The target is a helix-turn-helix transcriptional regulator from Rickettsiella.

Target sequence: MDSVIVFYIYKNNTGSIMLEKVLTDLSLYIFAKDKNLKYLFCNENLAEAAGLDSPSQIIGKTDYDIFWRKHADFYRRGDNKAIIGNTRINVPEIQTQPKGVANILVTKTQLMSDSRKCVGVIGSYIDITGYSIIKRGGHFDLEKDRFYLGKNFSNEYLTKRELDVFRYMLYGYTSGKIACLLGVSPKTIRWYIQRLKIKFQCSSKGEIVSMAIRYGLTYVLEEYKLWKDIN

Starting minibinder: GRDRRRLLEFVRSEKLSAEAAEEVREFMRSFEETADQFDGEEHREERERLEKQLFEQVVFFIVIAMAAQGFSDREILEFAQEFFR

Co-folded model of the target and the binder:
């Protein structure tokens, strides 16, 4: 009984085929996962972003089995929050895809059966990468090797180390992974994250990522590398 | 514009359960909040594209709610075709 809705969405006979066609023509990226976070379906857009040839190839896979596998833990934490009823709508996130890092607005909610029982997570996202309506904030000071956040953040700046931690945070790395990558203790990374929270006027790492997207700061993932090479 | 009014009329029609209708209204509020963040004459084409995507998102979650309530495939397809041509 509970699995009827899941099959209806992607595997039922004529009805499933018609609904899949409608879902495939959307400009959105859409997916569903079961309670074990195995994919039940996706549309063409998401299959391409995941590095797959077709939506059918995603069925039964997890985020560990596709292109963004290095960041799977981050996406799965969001999925689990949605499963327990913490619906989030158009939350800014960063996603690694074959053609580069994408800025996305993610929506995730419970996938419900017709008996009102949660059977997984249903979600969508909008790719806003490169939208010029997201004006770039902040600026580099190449002479002092600092990144100024702009007036929305009281003109605070990030030091080189803070910027490195910030960049790894945008990629979705855990504090432990960042500590390993920078060759410092986990205590040191917690200190940097606390400083970032203060400078971004936020209370969580997720809020820092959201502010970075909202105020156009994510270009530091690519252009800091370029700026570094020029110098 | 006109499609948004039609959508609102569908939500008010009581075809969806009270719980599903409230969730759809939350998606519609999020659409307005998100669109307001990307205002500006110099970004008209990109803003229009974003608004279309946000509208598609609301319709998608209505389709999901209809499926969860046991609407027939034909009913869901007829609804979706009104907005996704």
């Amino acid at each position: 009984m509970d699995s009827v809705i899941v099959f209806y969405i992607y595997k039922n006979n004529t009805g499933s085929i018609m609904l899949e066609k409608v879902l495939t023509d959307l400009s959105l990226y859409i997916f569903a996962k079961d309670k074990n976070l195995k994919y039940l379906f996706c549309n063409e857009n998401l299959a391409e972003a995941a590095g797959l040839d077709s939506p059918s190839q995603i069925i039964g896979k997890t985020d560990y089995d596709i292109f963004w596998r290095k960041h799977a833990d981050f996406y799965r934490r969001g999925d689990n929050k949605a499963i327990i009823g913490n619906t989030r709508i158009n939350v800014p996130e960063i996603q690694t895809q074959p053609k580069g890092v994408a800025n996305i607005l993610v929506t995730k909610t419970q996938l419900m059966s017709d008996s009102r029982k949660c059977v997984g997570v249903i979600g969508s996202y909008i790719d806003i990468t490169g939208y010029s309506i997201i004006k770039r904030g902040g600026h580099f000071d190449l002479e002092k090797d600092r990144f100024y956040l702009g007036k929305n953040f009281s003109n605070e700046y990030l030091t080189k180390r803070e910027l490195d931690v910030f960049r790894y945070m945008l990629y979705g790395y855990t504090s432990g992974k960042i500590a390993c990558l920078l060759g410092v203790s986990p205590k040191t990374i917690r200190w940097y994250i606390q400083r970032l929270k203060i400078k971004f006027q936020c209370s969580s790492k997720g809020e820092i990522v959201s502010m970075a997207i909202r105020y156009g700061l994510t270009y530091v993932l690519e252009e800091y590398k370029l700026w570094k090479d020029i110098n | 514009g006109r499609d948004r009014r039609r959508l609102l009329e569908f939500v008010r029609s009581e075809k969806l359960s009270a719980e599903a209708a409230e969730e759809v209204r939350e998606f519609m509020r999020s659409f307005e909040e998100t669109a307001d963040q990307f205002d500006g004459e110099e970004h008209r084409e990109e803003r229009e594209r974003l608004e279309k995507q946000l509208f598609e998102q609301v319709v998608f979650f209505i389709v999901i709610a209809m499926a969860a309530q046991g609407f027939s495939d034909r009913e869901i397809l007829e609804f979706a075709q009104e907005f996704f041509r």

All structures and binding outcomes here are computational predictions, and none has been measured.

Problem: What does Glu19Gln do in the binder's second helix?

Solution: Predicted affinity is about the same, so the starting design remains the parent, the best design so far. Glutamine gives up the salt bridge to target Arg116 and finds no steady partner, suggesting that this charge pair contributes little.

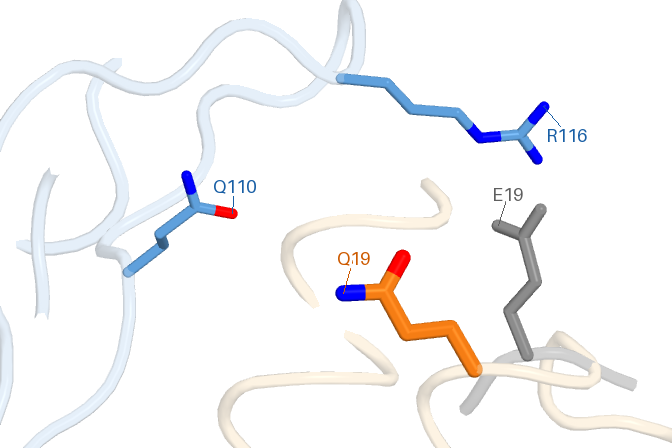
Glu19Gln near target Gln110 and Arg116, with the old side chain gray, the new one orange and target residues blue. Here and below, any dashes link polar atoms that lie close in one sampled model; the text counts only contacts that most of the models share.

Problem: How does the same swap fare in helix 3, as Glu56Gln?

Solution: It is predicted to be tolerated, and the parent stays. Glutamine still hydrogen-bonds to target Ser27 and touches Leu28, though contacts with Leu26 and the Ser27 backbone go. The negative charge appears dispensable.

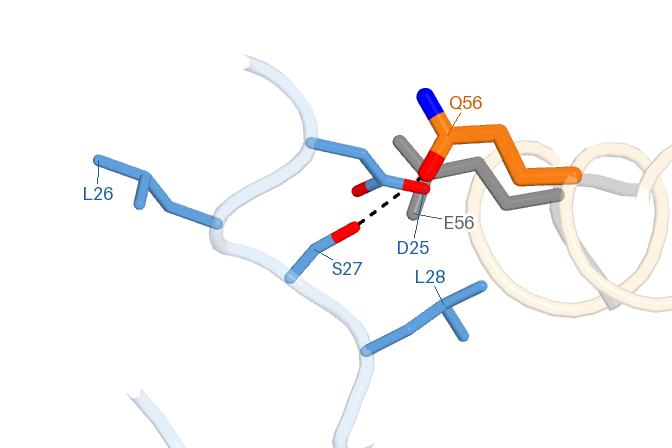
Glu56Gln beside target Leu26, Ser27 and Leu28.

Problem: What happens when Arg47Tyr puts an aromatic ring on helix 3?

Solution: The prediction hardly moves, and the edit is dropped. Neither side chain makes steady contact with the target, which probably explains the indifference.

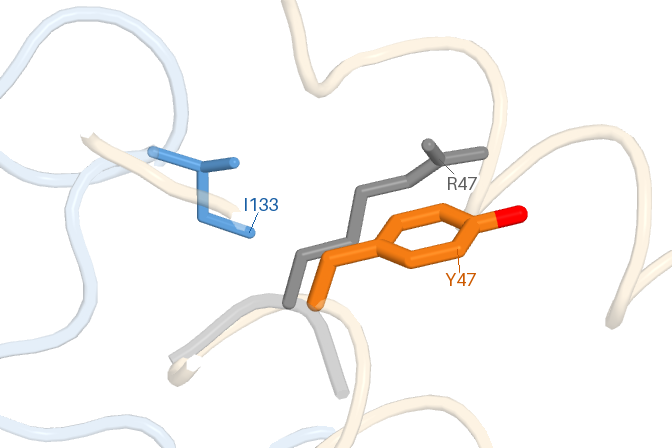
Arg47Tyr with target Ile133.

Problem: What follows from adding a charge to helix 4 with Leu77Glu?

Solution: The predicted effect is neutral, so leucine stays. Glutamate rests against target Met18 as leucine does, perhaps using the nonpolar stem of its side chain.

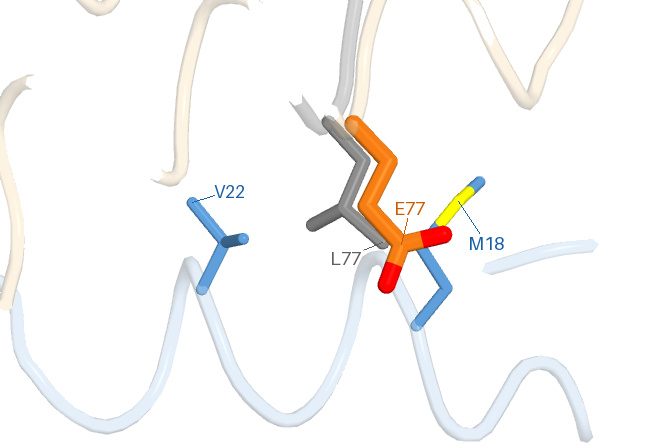
Leu77Glu near target Met18 and Val22.

Problem: How does helix 3 respond to Glu56Ala?

Solution: This mutant is a better predicted binder and becomes the parent. Alanine loses the hydrogen bonds to target Ser27 and only grazes Leu23, Leu26 and Leu28. Meanwhile, binder Gln53 gains a hydrogen bond to the target's Leu26 backbone, and binder Phe27 reaches target Thr87. Since glutamine removes the charge without benefit, small size is the likelier advantage, perhaps letting the helix settle against this leucine-rich patch.

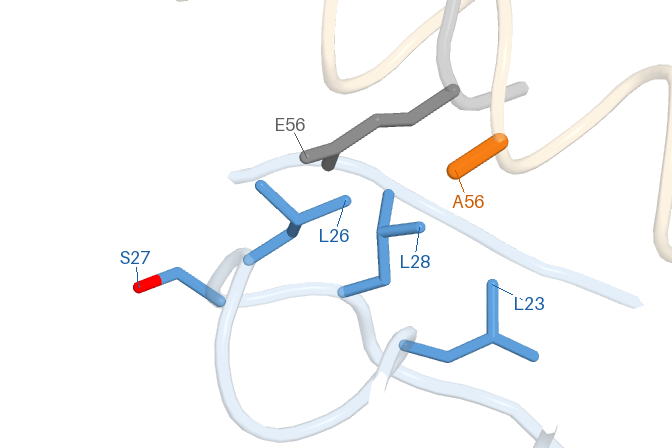
Glu56Ala among target Leu23, Leu26, Ser27 and Leu28.

Problem: What if Gln57Phe/Phe60Val moves an aromatic ring one turn along helix 3?

Solution: Predicted affinity is far lower, and the pair is rejected. In the parent, Gln57 hydrogen-bonds to target Ser124, while Phe60 lies against target Leu23, Ile30, Ile122 and Ser124. The mutant cannot be placed reliably, so its contacts are unknown. Valine may underfill the hydrophobic site, or the new ring may crowd a polar one.

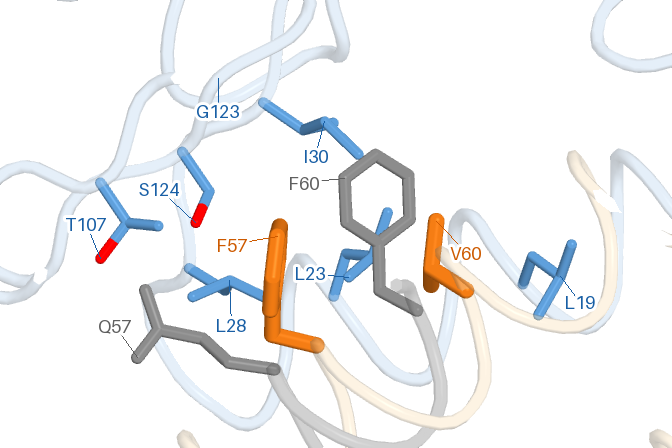
Gln57Phe/Phe60Val with target residues including Leu23, Leu28, Ile30 and Ser124.

Problem: How does a polar ring fare in helix 3 with Phe61His?

Solution: It comes out behind in the prediction and is not kept. Phenylalanine covers target strand residues Thr107, Thr109, Ile122, Gly123 and Ser124. Histidine retains Ile122 and hydrogen-bonds to Thr109 and Ser124, but packs less broadly, and binder Glu23 and Phe27 lose contacts too. The new bonds apparently fail to cover those losses.

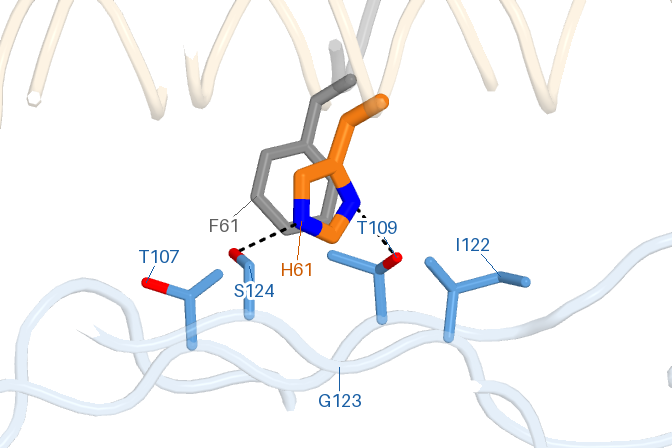
Phe61His against target Thr107, Thr109, Ile122, Gly123 and Ser124.

Problem: Does reversing a charge in helix 2 with Glu23Lys matter?

Solution: Predicted affinity holds level, and the parent is retained. Glutamate's hydrogen bonds to target Thr87 and Thr109 give way to a lysine bond with Gln110. Either the exchange is even or these bonds matter little.

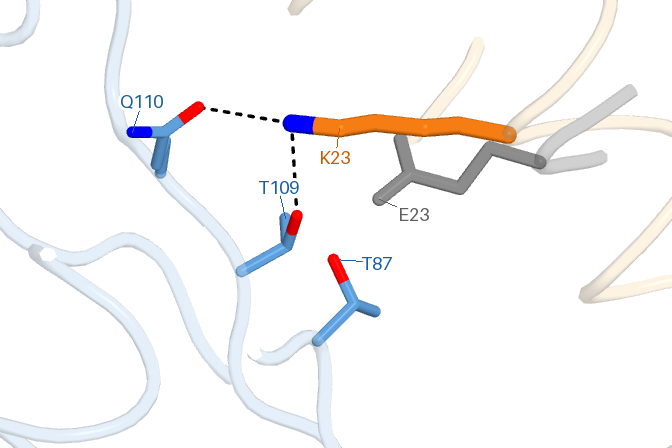
Glu23Lys near target Thr87, Thr109 and Gln110.

Problem: What comes of lengthening a side chain late in helix 3 with Ala67Met?

Solution: The mutant ties with the parent in the prediction and is set aside. Alanine has no steady partner, whereas methionine reaches target Ile9, Tyr10 and Ser16. Added contact need not mean higher predicted affinity.

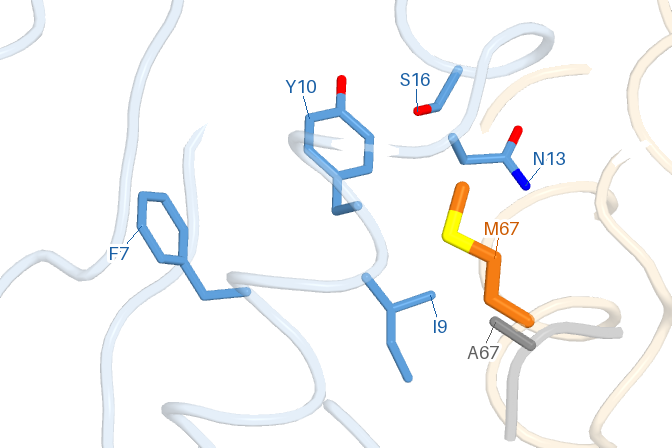
Ala67Met beside target Ile9, Tyr10 and Ser16.

Problem: What does shortening a polar side chain in helix 3 with Gln57Ser do?

Solution: It is predicted to be tolerated, though it is not carried forward. Serine loses glutamine's packing against target Leu28 and Ile126 but preserves the hydrogen bond to Ser124. That bond may matter more than bulk here.

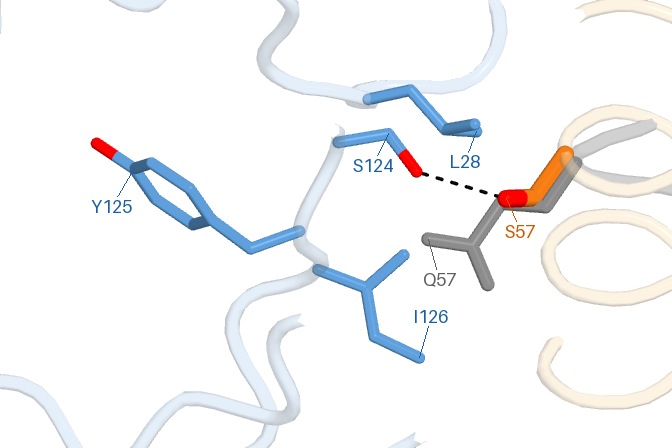
Gln57Ser with target Leu28, Ser124 and Ile126.

Problem: How does Phe61Ile/Leu77Gln, spanning helices 3 and 4, compare with the parent?

Solution: It is a poorer predicted binder and is discarded. Isoleucine makes no lasting contact with the target strands that phenylalanine covers, while Gln77 keeps leucine's contacts with target Thr14 and Gly15. Given the earlier tolerance of Leu77Glu, losing the ring is the likelier cause, although this mutant does not isolate it.

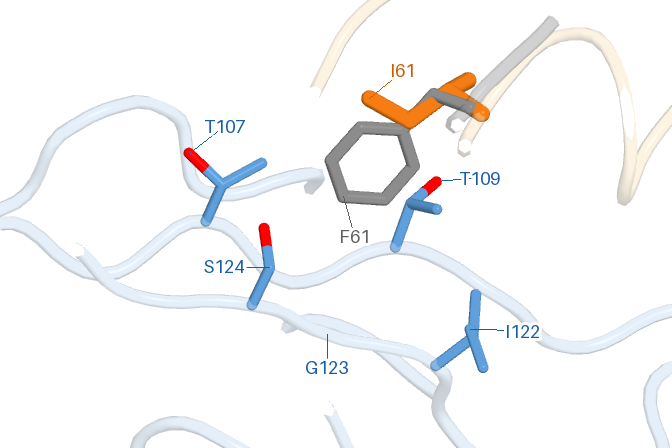
Phe61Ile facing target Thr107, Thr109, Ile122, Gly123 and Ser124.

Problem: What is the effect of Phe27Gln/Glu41Ile, in helix 2 and the following loop?

Solution: The predicted effect is positive, and both edits join Glu56Ala in the new parent. Gln27 keeps phenylalanine's contact with target Ile89 but releases Thr87, Thr107 and Thr109. Ile41 just brushes target Tyr131, where glutamate has no steady contact. Binder Gln57 also gains hydrogen bonds to target Asn90 and Thr107, possibly because the departing ring makes room. Neither edit is tested alone, so the credit belongs to the pair.

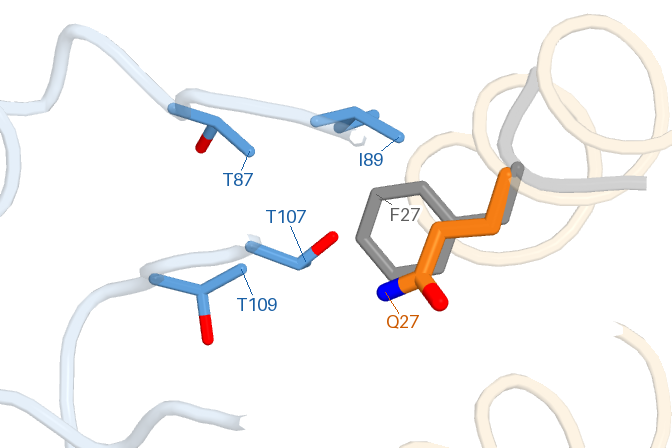
Phe27Gln near target Thr87, Ile89, Thr107 and Thr109.

Problem: What happens when Val59Ala/Val63Ala trims helix 3?

Solution: The pair is predicted to be damaging, so both valines stay. Val63 sits against target Tyr10 and Leu19, whereas alanine scarcely reaches Leu19. Position 59 has no steady target contact in either form. Lost hydrophobic packing at 63 is a plausible cause, though Val59 could help support the binder's own fold.

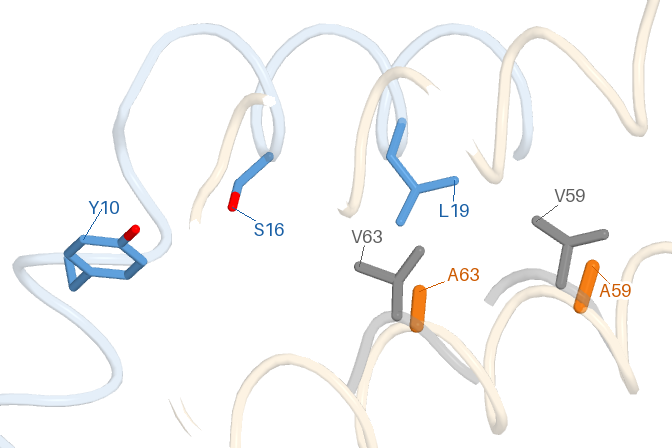
Val59Ala/Val63Ala with target Tyr10, Ser16 and Leu19.

Problem: How does Phe61His fare in helix 3 of the current parent?

Solution: This time predicted affinity is essentially unchanged, and phenylalanine stays. Histidine again hydrogen-bonds to target Thr109 and Ser124, but now keeps the packing against Thr107 and Gly123 as well as Ile122. That fuller fit may explain why the same edit has a different outcome in a different parent.

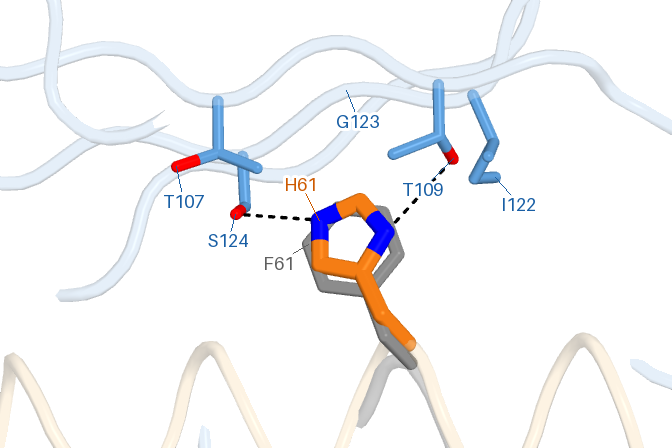
Phe61His in the current parent, with target Thr107, Thr109, Ile122, Gly123 and Ser124.

Problem: What does Ala68Gln change near the end of helix 3?

Solution: The prediction shows little difference, and the edit is left out. Both residues touch target Met112, and the longer side chain finds no additional steady partner.

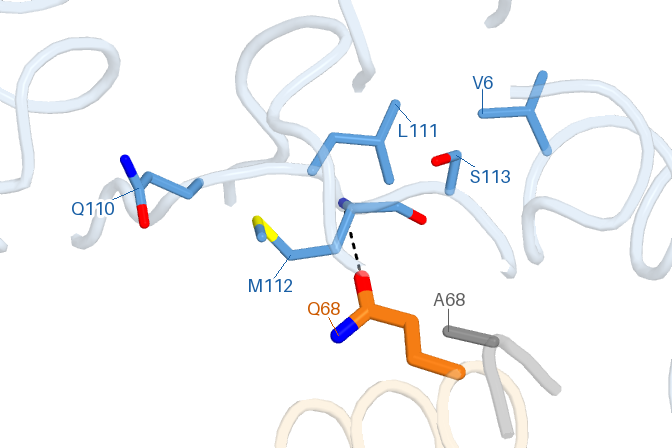
Ala68Gln near target Val6, Met112 and Ser113.

Problem: Does it matter which basic residue helix 3 carries, as tested by Lys52Arg?

Solution: The two come out even in the prediction, so lysine remains. Lysine leans on target Leu26 while arginine only skims it, suggesting that this contact is minor.

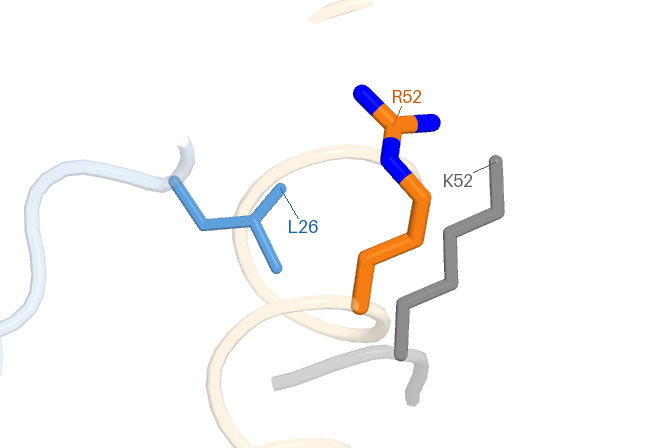
Lys52Arg beside target Leu26.

Problem: What does Thr34Ile do by making helix 2 more hydrophobic?

Solution: Its predicted effect is neutral, and the parent stands. Threonine lightly touches target Asn90 and Leu105. Isoleucine sits more firmly against Asn90, but binder Ser30 loses contact with target Ile89, and small gains near target Tyr131 and Ser132 bring no evident net benefit.

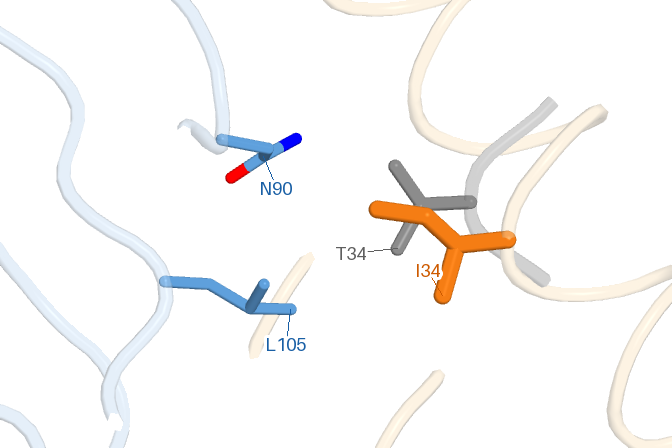
Thr34Ile with target Asn90 and Leu105.

The best design overall carries Phe27Gln/Glu41Ile/Glu56Ala. It is a far better predicted binder than the starting design, and its interface is modelled with confidence.

Final sequence: GRDRRRLLEFVRSEKLSAEAAEEVREQMRSFEETADQFDGIEHREERERLEKQLFAQVVFFIVIAMAAQGFSDREILEFAQEFFR

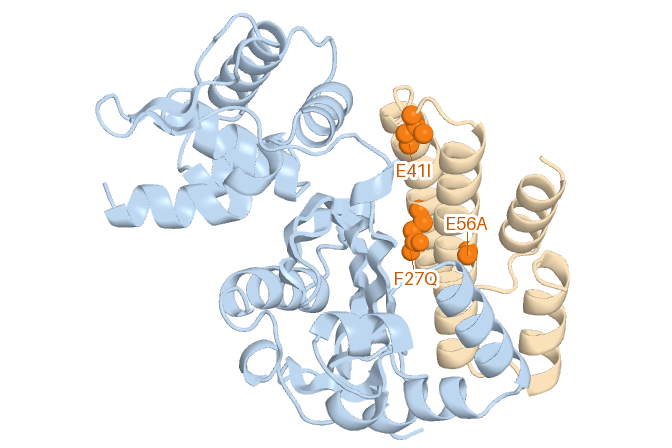
The final complex, with the target pale blue, the binder pale orange and the side chains that differ from the start as orange spheres.

The predictions favor an interface built around the binder's third helix. Phe60 fills the hydrophobic site at target Leu23, Ile30 and Ile122, Phe61 covers the strands around target Thr107 and Gly123, and Val63 meets target Tyr10 and Leu19. A ring appears important at 61, with phenylalanine more dependable than histidine. Shrinking 60 or 63 is best avoided, although that evidence comes from paired edits.

Binder position 57 suits a polar side chain that can hydrogen-bond to target Ser124, and position 56 does better with alanine than with glutamate or glutamine. Gln27 and Ile41 are favored as a pair. The charge edits at 19, 23, 47 and 77 and the larger side chains at 34, 67 and 68 make little predicted difference. What this target appears to want is full hydrophobic packing at the center, a polar partner for its strands, and a small residue beside its Ser27 loop.